# Nanobody substitutions against a helical site on Doc toxin

This site on the Death on curing protein (Doc toxin) from Xanthomonadaceae poses a mixed chemical problem. Its helices carry nonpolar side chains, which are favorable to bury, beside acidic ones, which are costly to strip of water. Our binder, a nanobody, has to accommodate both.

Target sequence: MAAMRVVIDPGYERAVAAALDLLIDQDALLAAERLLERALRFLPALLAQFPRAGRDSIARNPASDKVSMAVEHLHALLGDDIELREYLLDDYLALYAIRHETVTLLTLRHHRQSGFALVT

Starting nanobody: QVQLVESGGGVVQPGRSLRLSCAASGFTSFGYPMGWYRQAPGKQRELVASIGLLGSEINYADSVKGRFTISRDNSKNTMYLQMNSLKPEDTAVYYCAKGLRFNTMRFDYWGQGTQVTVSS

Predicted structure:
Amino acid sequence: MAAMRVVIDPGYERAVAAALDLLIDQDALLAAERLLERALRFLPALLAQFPRAGRDSIARNPASDKVSMAVEHLHALLGDDIELREYLLDDYLALYAIRHETVTLLTLRHHRQSGFALVT
Amino acid sequence: QVQLVESGGGVVQPGRSLRLSCAASGFTSFGYPMGWYRQAPGKQRELVASIGLLGSEINYADSVKGRFTISRDNSKNTMYLQMNSLKPEDTAVYYCAKGLRFNTMRFDYWGQGTQVTVSS
Repeated sequence: MAAMRVVIDPGYERAVAAALDLLIDQDALLAAERLLERALRFLPALLAQFPRAGRDSIARNPASDKVSMAVEHLHALLGDDIELREYLLDDYLALYAIRHETVTLLTLRHHRQSGFALVT
Repeated sequence: QVQLVESGGGVVQPGRSLRLSCAASGFTSFGYPMGWYRQAPGKQRELVASIGLLGSEINYADSVKGRFTISRDNSKNTMYLQMNSLKPEDTAVYYCAKGLRFNTMRFDYWGQGTQVTVSS
């Protein structure tokens, strides 16, 4: 069979745009160009050919209320036959779903925050 | 150095079609907001169409909706404006524009313009 259909959710696009503008505000232009290429060109092309390149996010880390609500929303829209995965792009995690012959890129989050900022 | 070069302008009869192209050089135009503006003699420059990240957030001036289509080919670093059903009031110099930010449709680089003339 041919490559999977890849769909970009508006939430993914908005999350990528927000991350890019934050990097530009920090004068991290090299990081911004890298994120742009990896999130919007590399990853969609990769997932079209290798939809399971990311890790199974639900089985390993079910913790976030925001992720749980997104999963429930997706199940309500698409049924229970969805498979959620995440792919690490440097400091970011891309969340995506697989259902039938379609991969949907859902959102992008920073993989982790500064440890000192969280402690204080 | 960013340069934007428009092409595809010309003189056509009412009801005909033209396709404008905007080739970007210097920085990649991939993903950045881009747009087409036009200026008729004695009038202010007005937005015709704009396109955002991955071809999302497409906007058209009311006067061109249904007749004009903006698109981009990121592999060629090029944006297009397909202009169908041209009218004499579409006569203007058409300018390509590119932004440096992803959170707004603000444009920082401009091309030199290409003349479109629609007349009998």

All structures and binding effects here are computed predictions, not laboratory measurements. Numbering runs sequentially along each chain, without an antibody scheme. Each mutant is built on the incumbent, the best design so far, and compared with it. Substitutions fall in the nanobody's binding loops, CDR1 to CDR3.

## F to Y at position 27, L to M at 53

In CDR1, F27 grazes target E33; in CDR2, L53 rests on target E13 and L40. Is this mutant an upgrade?

Result: No, it is predicted to be a sideways move, and the incumbent stays. M53 also reaches target V16 and A17, and binder F30 picks up target E37, but these contacts bring no clear benefit.

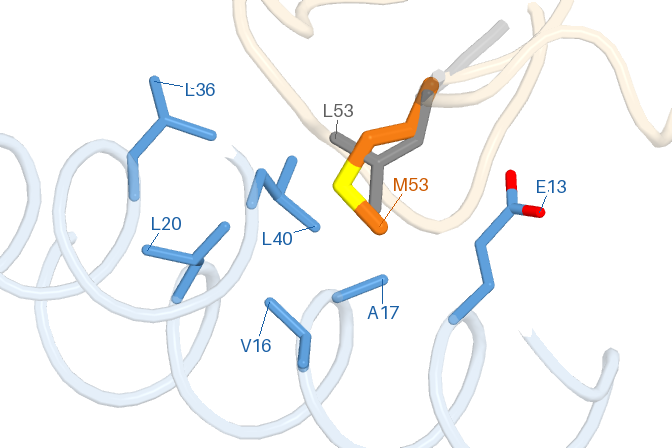
L to M at position 53 near target E13, V16, A17 and L40, with the old side chain gray, the new one orange and target residues blue. Dashes in these pictures mark polar contacts in a single prediction; some don't hold up in repeat predictions, and the text doesn't count them.

## F to Y at position 30, L to Y at 54, R to I at 101

Binder F30 lies against target L36 and R41, and binder L54 against target I8 and L40. In CDR3, R101 forms a salt bridge with target D25. Gain, loss or no change?

Result: A predicted loss. No reliable pose emerges, so the broken salt bridge and the added hydroxyls are only candidate causes.

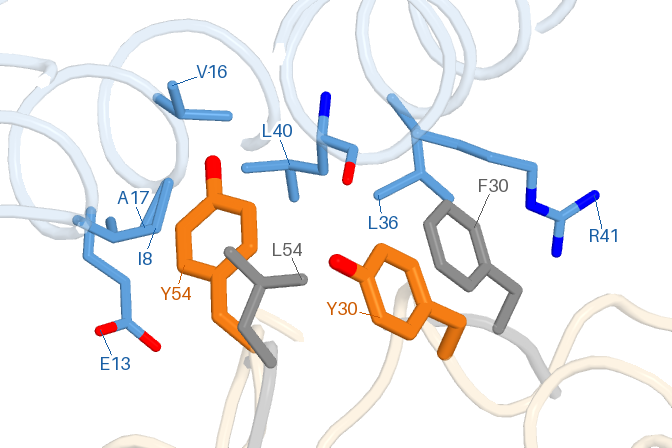
L to Y at position 54 and F to Y at 30, overlaid on the earlier pose near target I8, L36, L40 and R41.

## L to I at position 53, F to K at 102, N to H at 103

Binder L53 touches target E13 and L40, while binder F102 covers target A17, L20, I24 and L36. Binder F102 and N103 make backbone hydrogen bonds to target D21. Does the mutant gain or lose affinity?

Result: It loses predicted affinity, and its placement is uncertain. A charged lysine may suit the nonpolar patch poorly, though that substitution is not tested alone.

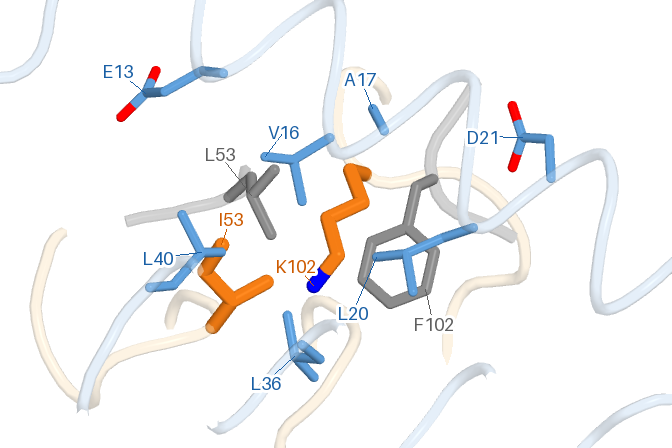
F to K at position 102 and L to I at 53, near target E13, A17, L20 and D21.

## G to A at position 31, S to F at 56, F to H at 102

Binder G31 brushes target L36, binder S56 hydrogen-bonds to target E13, and binder F102 covers the patch around target L20. Is this an upgrade?

Result: No, it is a computed downgrade, with no dependable pose. Histidine's polarity or crowding by the other, enlarged side chains could be responsible.

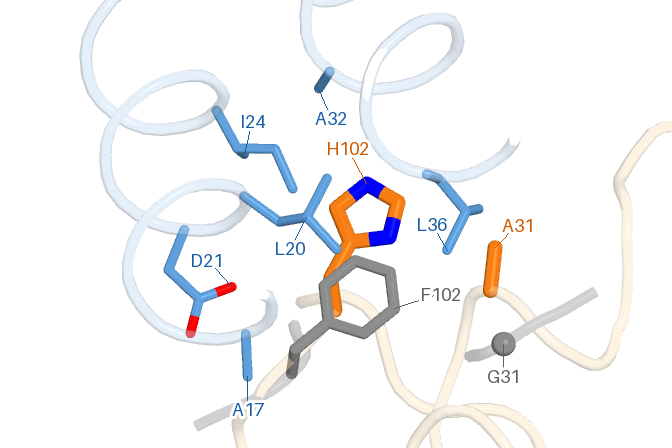
F to H at position 102 and G to A at 31, overlaid on the earlier pose near target L20, I24 and L36.

## L to F at position 53, S to L at 56

Within CDR2, L53 meets target E13 and L40, and S56 hydrogen-bonds to that same glutamate. Gain, loss or no change?

Result: A predicted gain, and both substitutions carry forward. F53 extends to target V16, A17 and L20, while L56 lies against target I8 and E13. Binder G55 and E57 gain backbone hydrogen bonds to target E13. Together, the substitutions may bury more nonpolar surface while keeping that carboxylate supplied with partners.

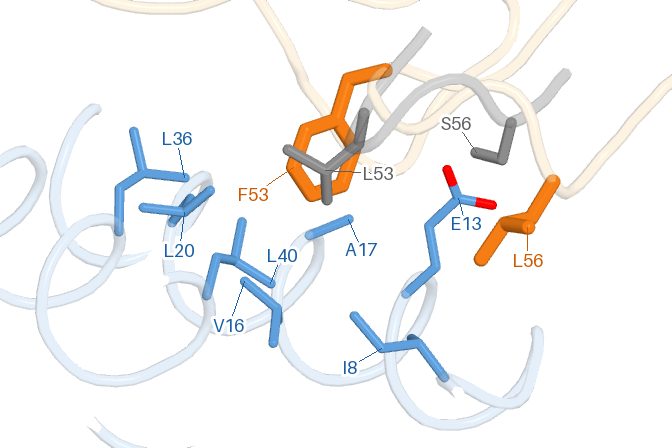
L to F at position 53 and S to L at 56, near target I8, E13, V16, A17 and L20.

## F to V at position 30, F to A at 53

Binder F30 touches target L36, and binder F53 spans target E13, V16, A17, L20 and L40. Does affinity rise or fall?

Result: Predicted affinity falls sharply, and the pose is unresolved. Removing both rings probably leaves much of the nonpolar surface uncovered.

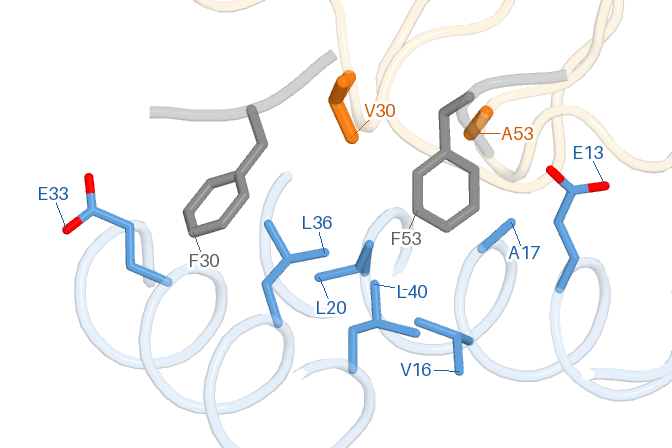
F to A at position 53 and F to V at 30, overlaid on the earlier pose near target V16, L20 and L36.

## F to G at position 30, N to T at 103

Binder F30 contacts target L36. Binder N103 sits on target A17 and A18, with its backbone bonded to target D21. Is this an upgrade?

Result: No, it is a large predicted downgrade, without a trustworthy pose. Glycine removes the side chain and may loosen CDR1, but threonine could share the blame.

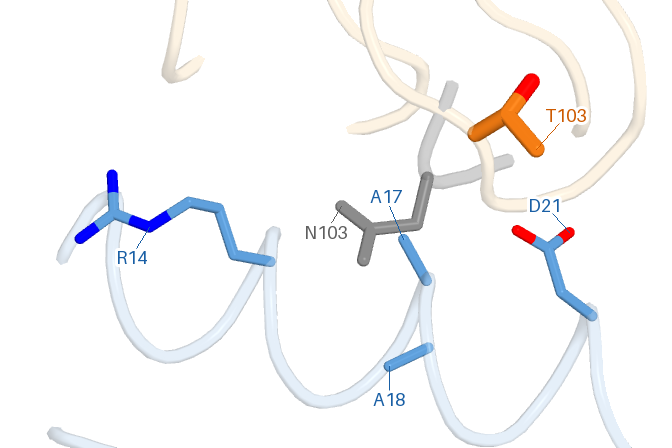
N to T at position 103, overlaid on the earlier pose near target A17, A18 and D21.

## F to G at position 30, L to S at 56, N to S at 103

Binder F30 meets target L36, binder L56 meets target I8 and E13, and binder N103 meets target A17, A18 and D21. Gain, loss or no change?

Result: A large computed loss. The mutant cannot be placed reliably; reduced nonpolar contact from CDR1 and CDR2 is a plausible cause.

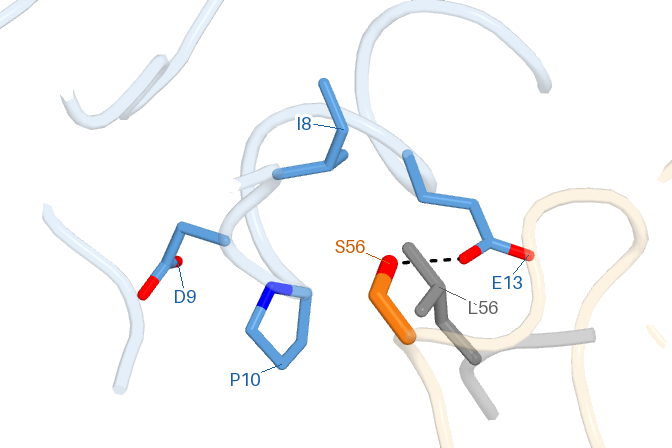
L to S at position 56, near target I8, P10 and E13.

## F to I at position 30, Y to D at 32

Binder F30 leans on target L36, while binder Y32 has no lasting contact. Does the mutant gain or lose affinity?

Result: Neither; predicted affinity is about the same, and the incumbent stays. The pose changes, however: I30 touches target L78 and makes a backbone hydrogen bond to target R99, while D32 forms a salt bridge with target R5. The tie therefore says little about isoleucine at the original site.

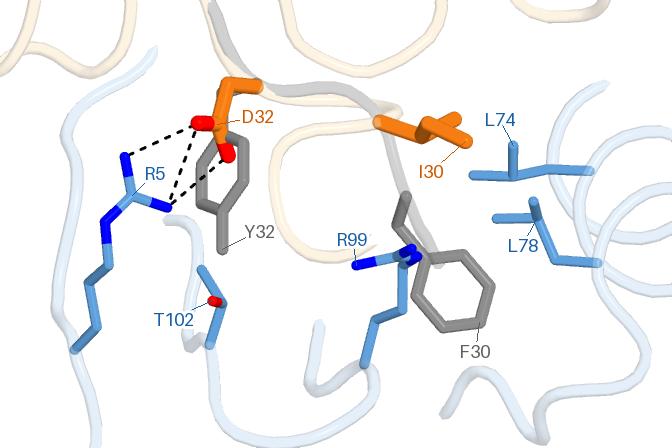
F to I at position 30 and Y to D at 32, with the old binder overlaid on the new pose near target R5, L78 and R99.

## F to N at position 30, G to H at 52, L to I at 100

Binder F30 touches target L36, binder G52 skims target E13, and binder L100 makes no consistent contact. Is this an upgrade?

Result: No, it is a steep modelled downgrade. With the pose uncertain, a polar group at 30 and crowding at 52 remain guesses at the cause.

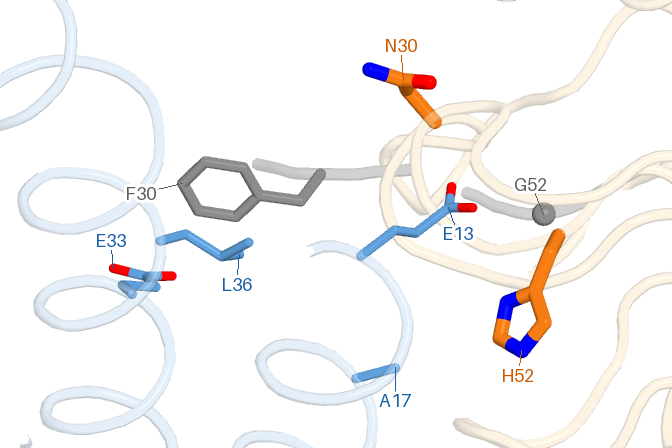
F to N at position 30 and G to H at 52, overlaid on the earlier pose near target E13, E33 and L36.

## E to I at position 57

Binder E57 rests on target R14 and bonds through its backbone to target E13, with the two acidic side chains close together. Gain, loss or no change?

Result: A predicted gain, giving a new incumbent. I57 keeps the backbone bond and lies against target E13 and R14, although binder G55 loses its bond to target E13. Relief of charge repulsion is the likely benefit, perhaps helped by added packing.

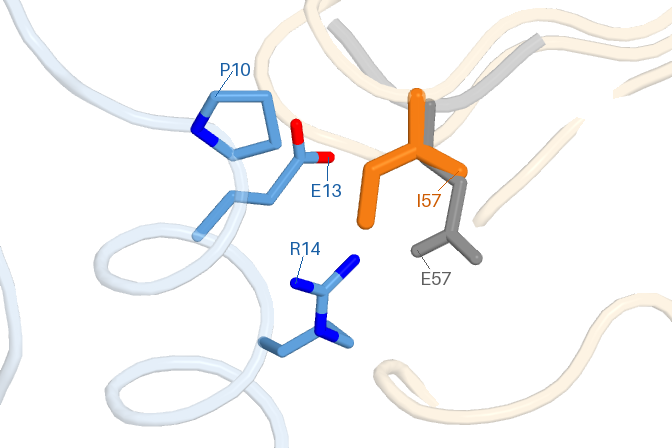
E to I at position 57, near target P10, E13 and R14.

## R to K at position 101, F to I at 102, N to S at 103

Binder R101 pairs with target D25, binder F102 covers target A17, L20 and I24, and binder N103 touches target A17 and A18. Each also meets target D21. Does affinity rise or fall?

Result: Predicted affinity rises, and all three substitutions carry forward. K101 keeps the salt bridge, and S103 adds a side-chain hydrogen bond to target D21. I102 gives up target I24, while binder F30 leaves target L40 and gains target L20, I24 and A32. The smaller isoleucine may make room for that ring, but no single substitution can be credited.

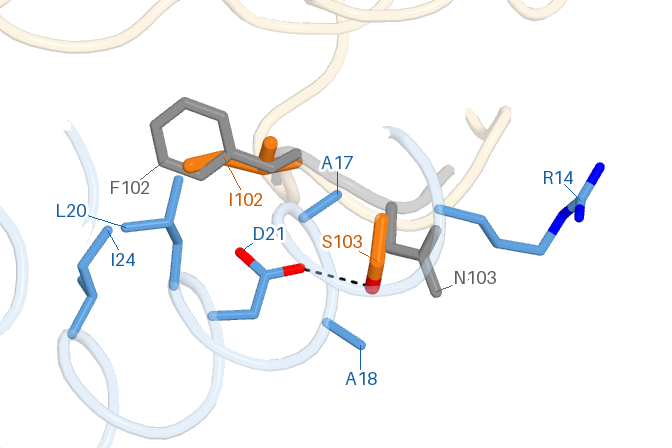
F to I at position 102 and N to S at 103, near target A17, L20, D21 and I24.

## F to S at position 30, I to T at 57, K to R at 101

Binder F30 now nestles among target L20, I24, A32, E33 and L36. Binder I57 contacts target P10, E13 and R14, and binder K101 pairs with target D25. Is this an upgrade?

Result: No, it is a predicted downgrade. T57 adds hydrogen bonds to target E13 and R14, and R101 adds a salt bridge to target D21, but S30 makes no lasting contact. Losing the ring probably outweighs the polar gains.

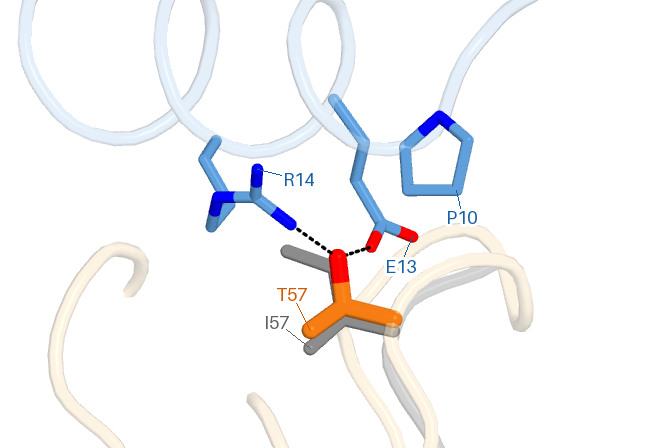
I to T at position 57, near target P10, E13 and R14.

## F to I at position 53

Binder F53 covers target E13, V16, A17 and L20, with a backbone bond to that glutamate. Gain, loss or no change?

Result: A large predicted loss. I53 keeps target E13 and A17 but misses V16 and L20, and binder F30 loses target L20 and A32. Being nonpolar seems insufficient here; the ring's reach and shape probably matter.

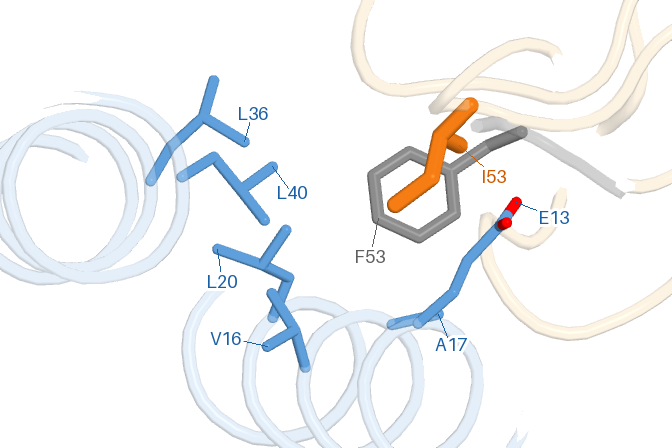
F to I at position 53, near target E13, V16, A17 and L20.

## T to G at position 104

Binder T104, in CDR3, has no regular contact with the target. Does the mutant gain or lose affinity?

Result: Neither; computed affinity is essentially unchanged, and the incumbent stays. G104 also stays clear of the target, which probably explains the tie.

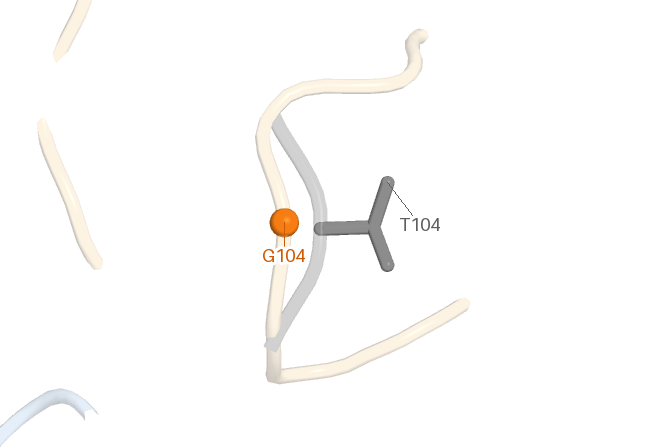
T to G at position 104, with no target residue close enough to draw.

## Y to S at position 32, I to T at 57

Binder Y32 brushes target I24. Binder I57 lies along target P10, E13 and R14, its backbone bonded to the glutamate. Is this an upgrade?

Result: Yes, it is a predicted upgrade and becomes the incumbent. T57 keeps the backbone bond and adds side-chain hydrogen bonds to target E13 and R14, while binder G55 regains its bond to target E13. A hydroxyl can both donate and accept, which plausibly suits this acid and base. S32 makes no lasting contact, though removing the tyrosine may also contribute.

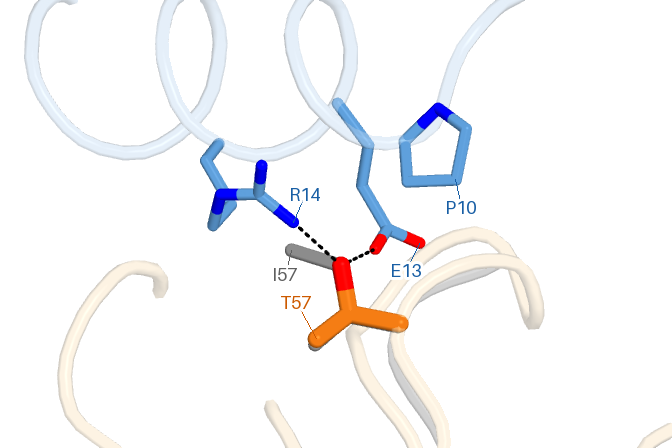
I to T at position 57, beside target P10, E13 and R14.

## F to S at position 30

Binder F30 sits against target L20, I24, A32 and E33. Gain, loss or no change?

Result: A large predicted loss. S30 maintains none of these contacts. Made alone, this substitution gives the clearest evidence that this largely nonpolar patch favors a bulky, hydrophobic partner.

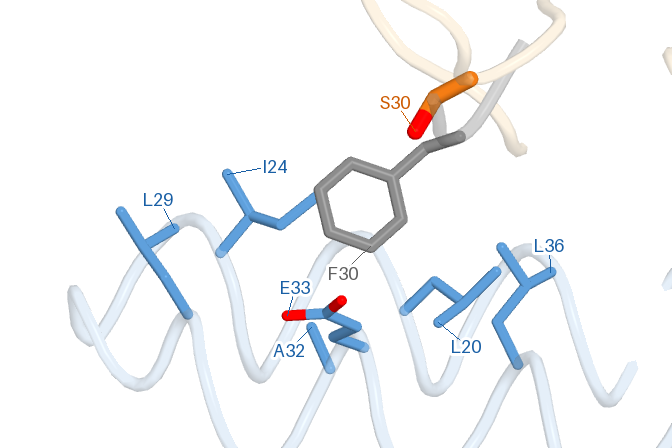
F to S at position 30, near target L20, I24, A32 and E33.

## S to T at position 29, L to Y at 54

Binder S29 grazes target L36. Binder L54 touches target E13 and L40, with a backbone bond to the glutamate. Does affinity rise or fall?

Result: Modelled affinity falls steeply. Y54 touches target L40 and hydrogen-bonds to its backbone but loses target E13, and binder T57 loses its bond to target R14. The bulkier tyrosine may displace CDR2, although an effect of T29 is not excluded.

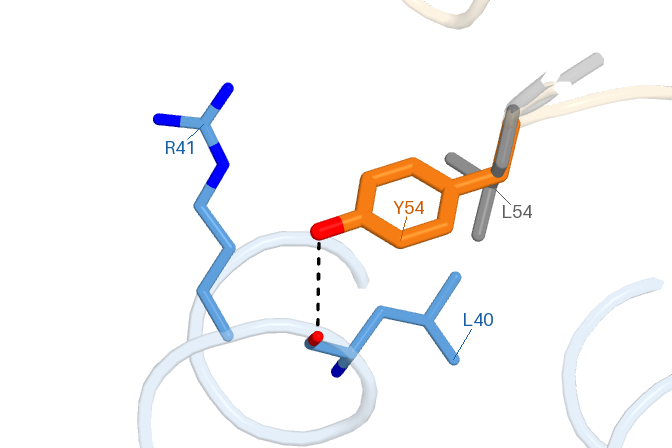
L to Y at position 54, with the old binder overlaid on the new pose near target L40 and R41.

## S to E at position 29

Binder S29 makes only glancing contact with target L36. Is glutamate an upgrade?

Result: No, it is a sideways move in the predictions, and the incumbent stays. E29 approaches the like-charged target E33 without a clear penalty, perhaps because water screens charges at the interface's edge.

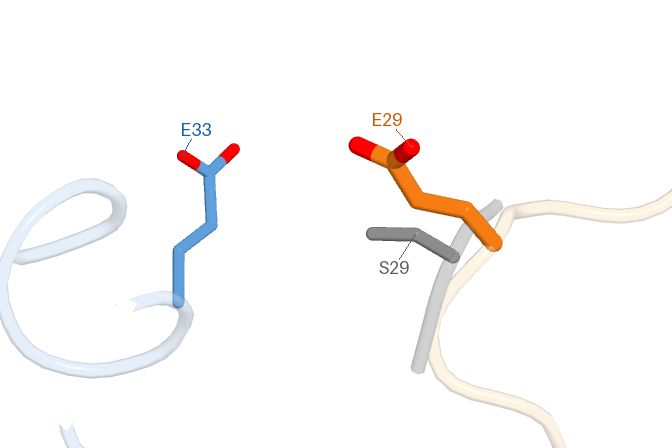
S to E at position 29, near target E33.

## The resulting design and what the target favors

The best design overall has Y to S at position 32, L to F at 53, S to L at 56, E to T at 57, R to K at 101, F to I at 102 and N to S at 103. It is predicted to bind far better than the start, with a confidently modelled interface.

Final nanobody: QVQLVESGGGVVQPGRSLRLSCAASGFTSFGSPMGWYRQAPGKQRELVASIGFLGLTINYADSVKGRFTISRDNSKNTMYLQMNSLKPEDTAVYYCAKGLKISTMRFDYWGQGTQVTVSS

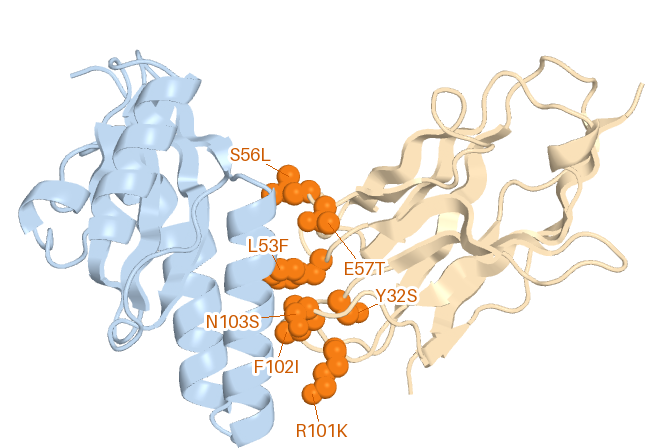
The whole final complex, with the target pale blue, the binder pale orange and side chains that differ from the start as orange spheres.

For the nonpolar surface around target L20, the predictions favor phenylalanine at binder positions 30 and 53, alongside a nonpolar residue such as isoleucine at 102. Leucines at binder positions 54 and 56 extend that coverage to target L40 and I8.

For the acids, they favor hydrogen-bond donors and opposite charge. Target E13 takes the backbone of binder positions 54 to 57 and the hydroxyl of binder T57. Target D21 takes the CDR3 backbone and binder S103, while target D25 pairs with a positive side chain at 101.

The predictions argue against small side chains at binder position 30, losing the ring at 53 and placing an acid at 57. Tyrosine at 54 and polar or charged residues at 102 also look unfavorable, although that evidence comes only from combined substitutions.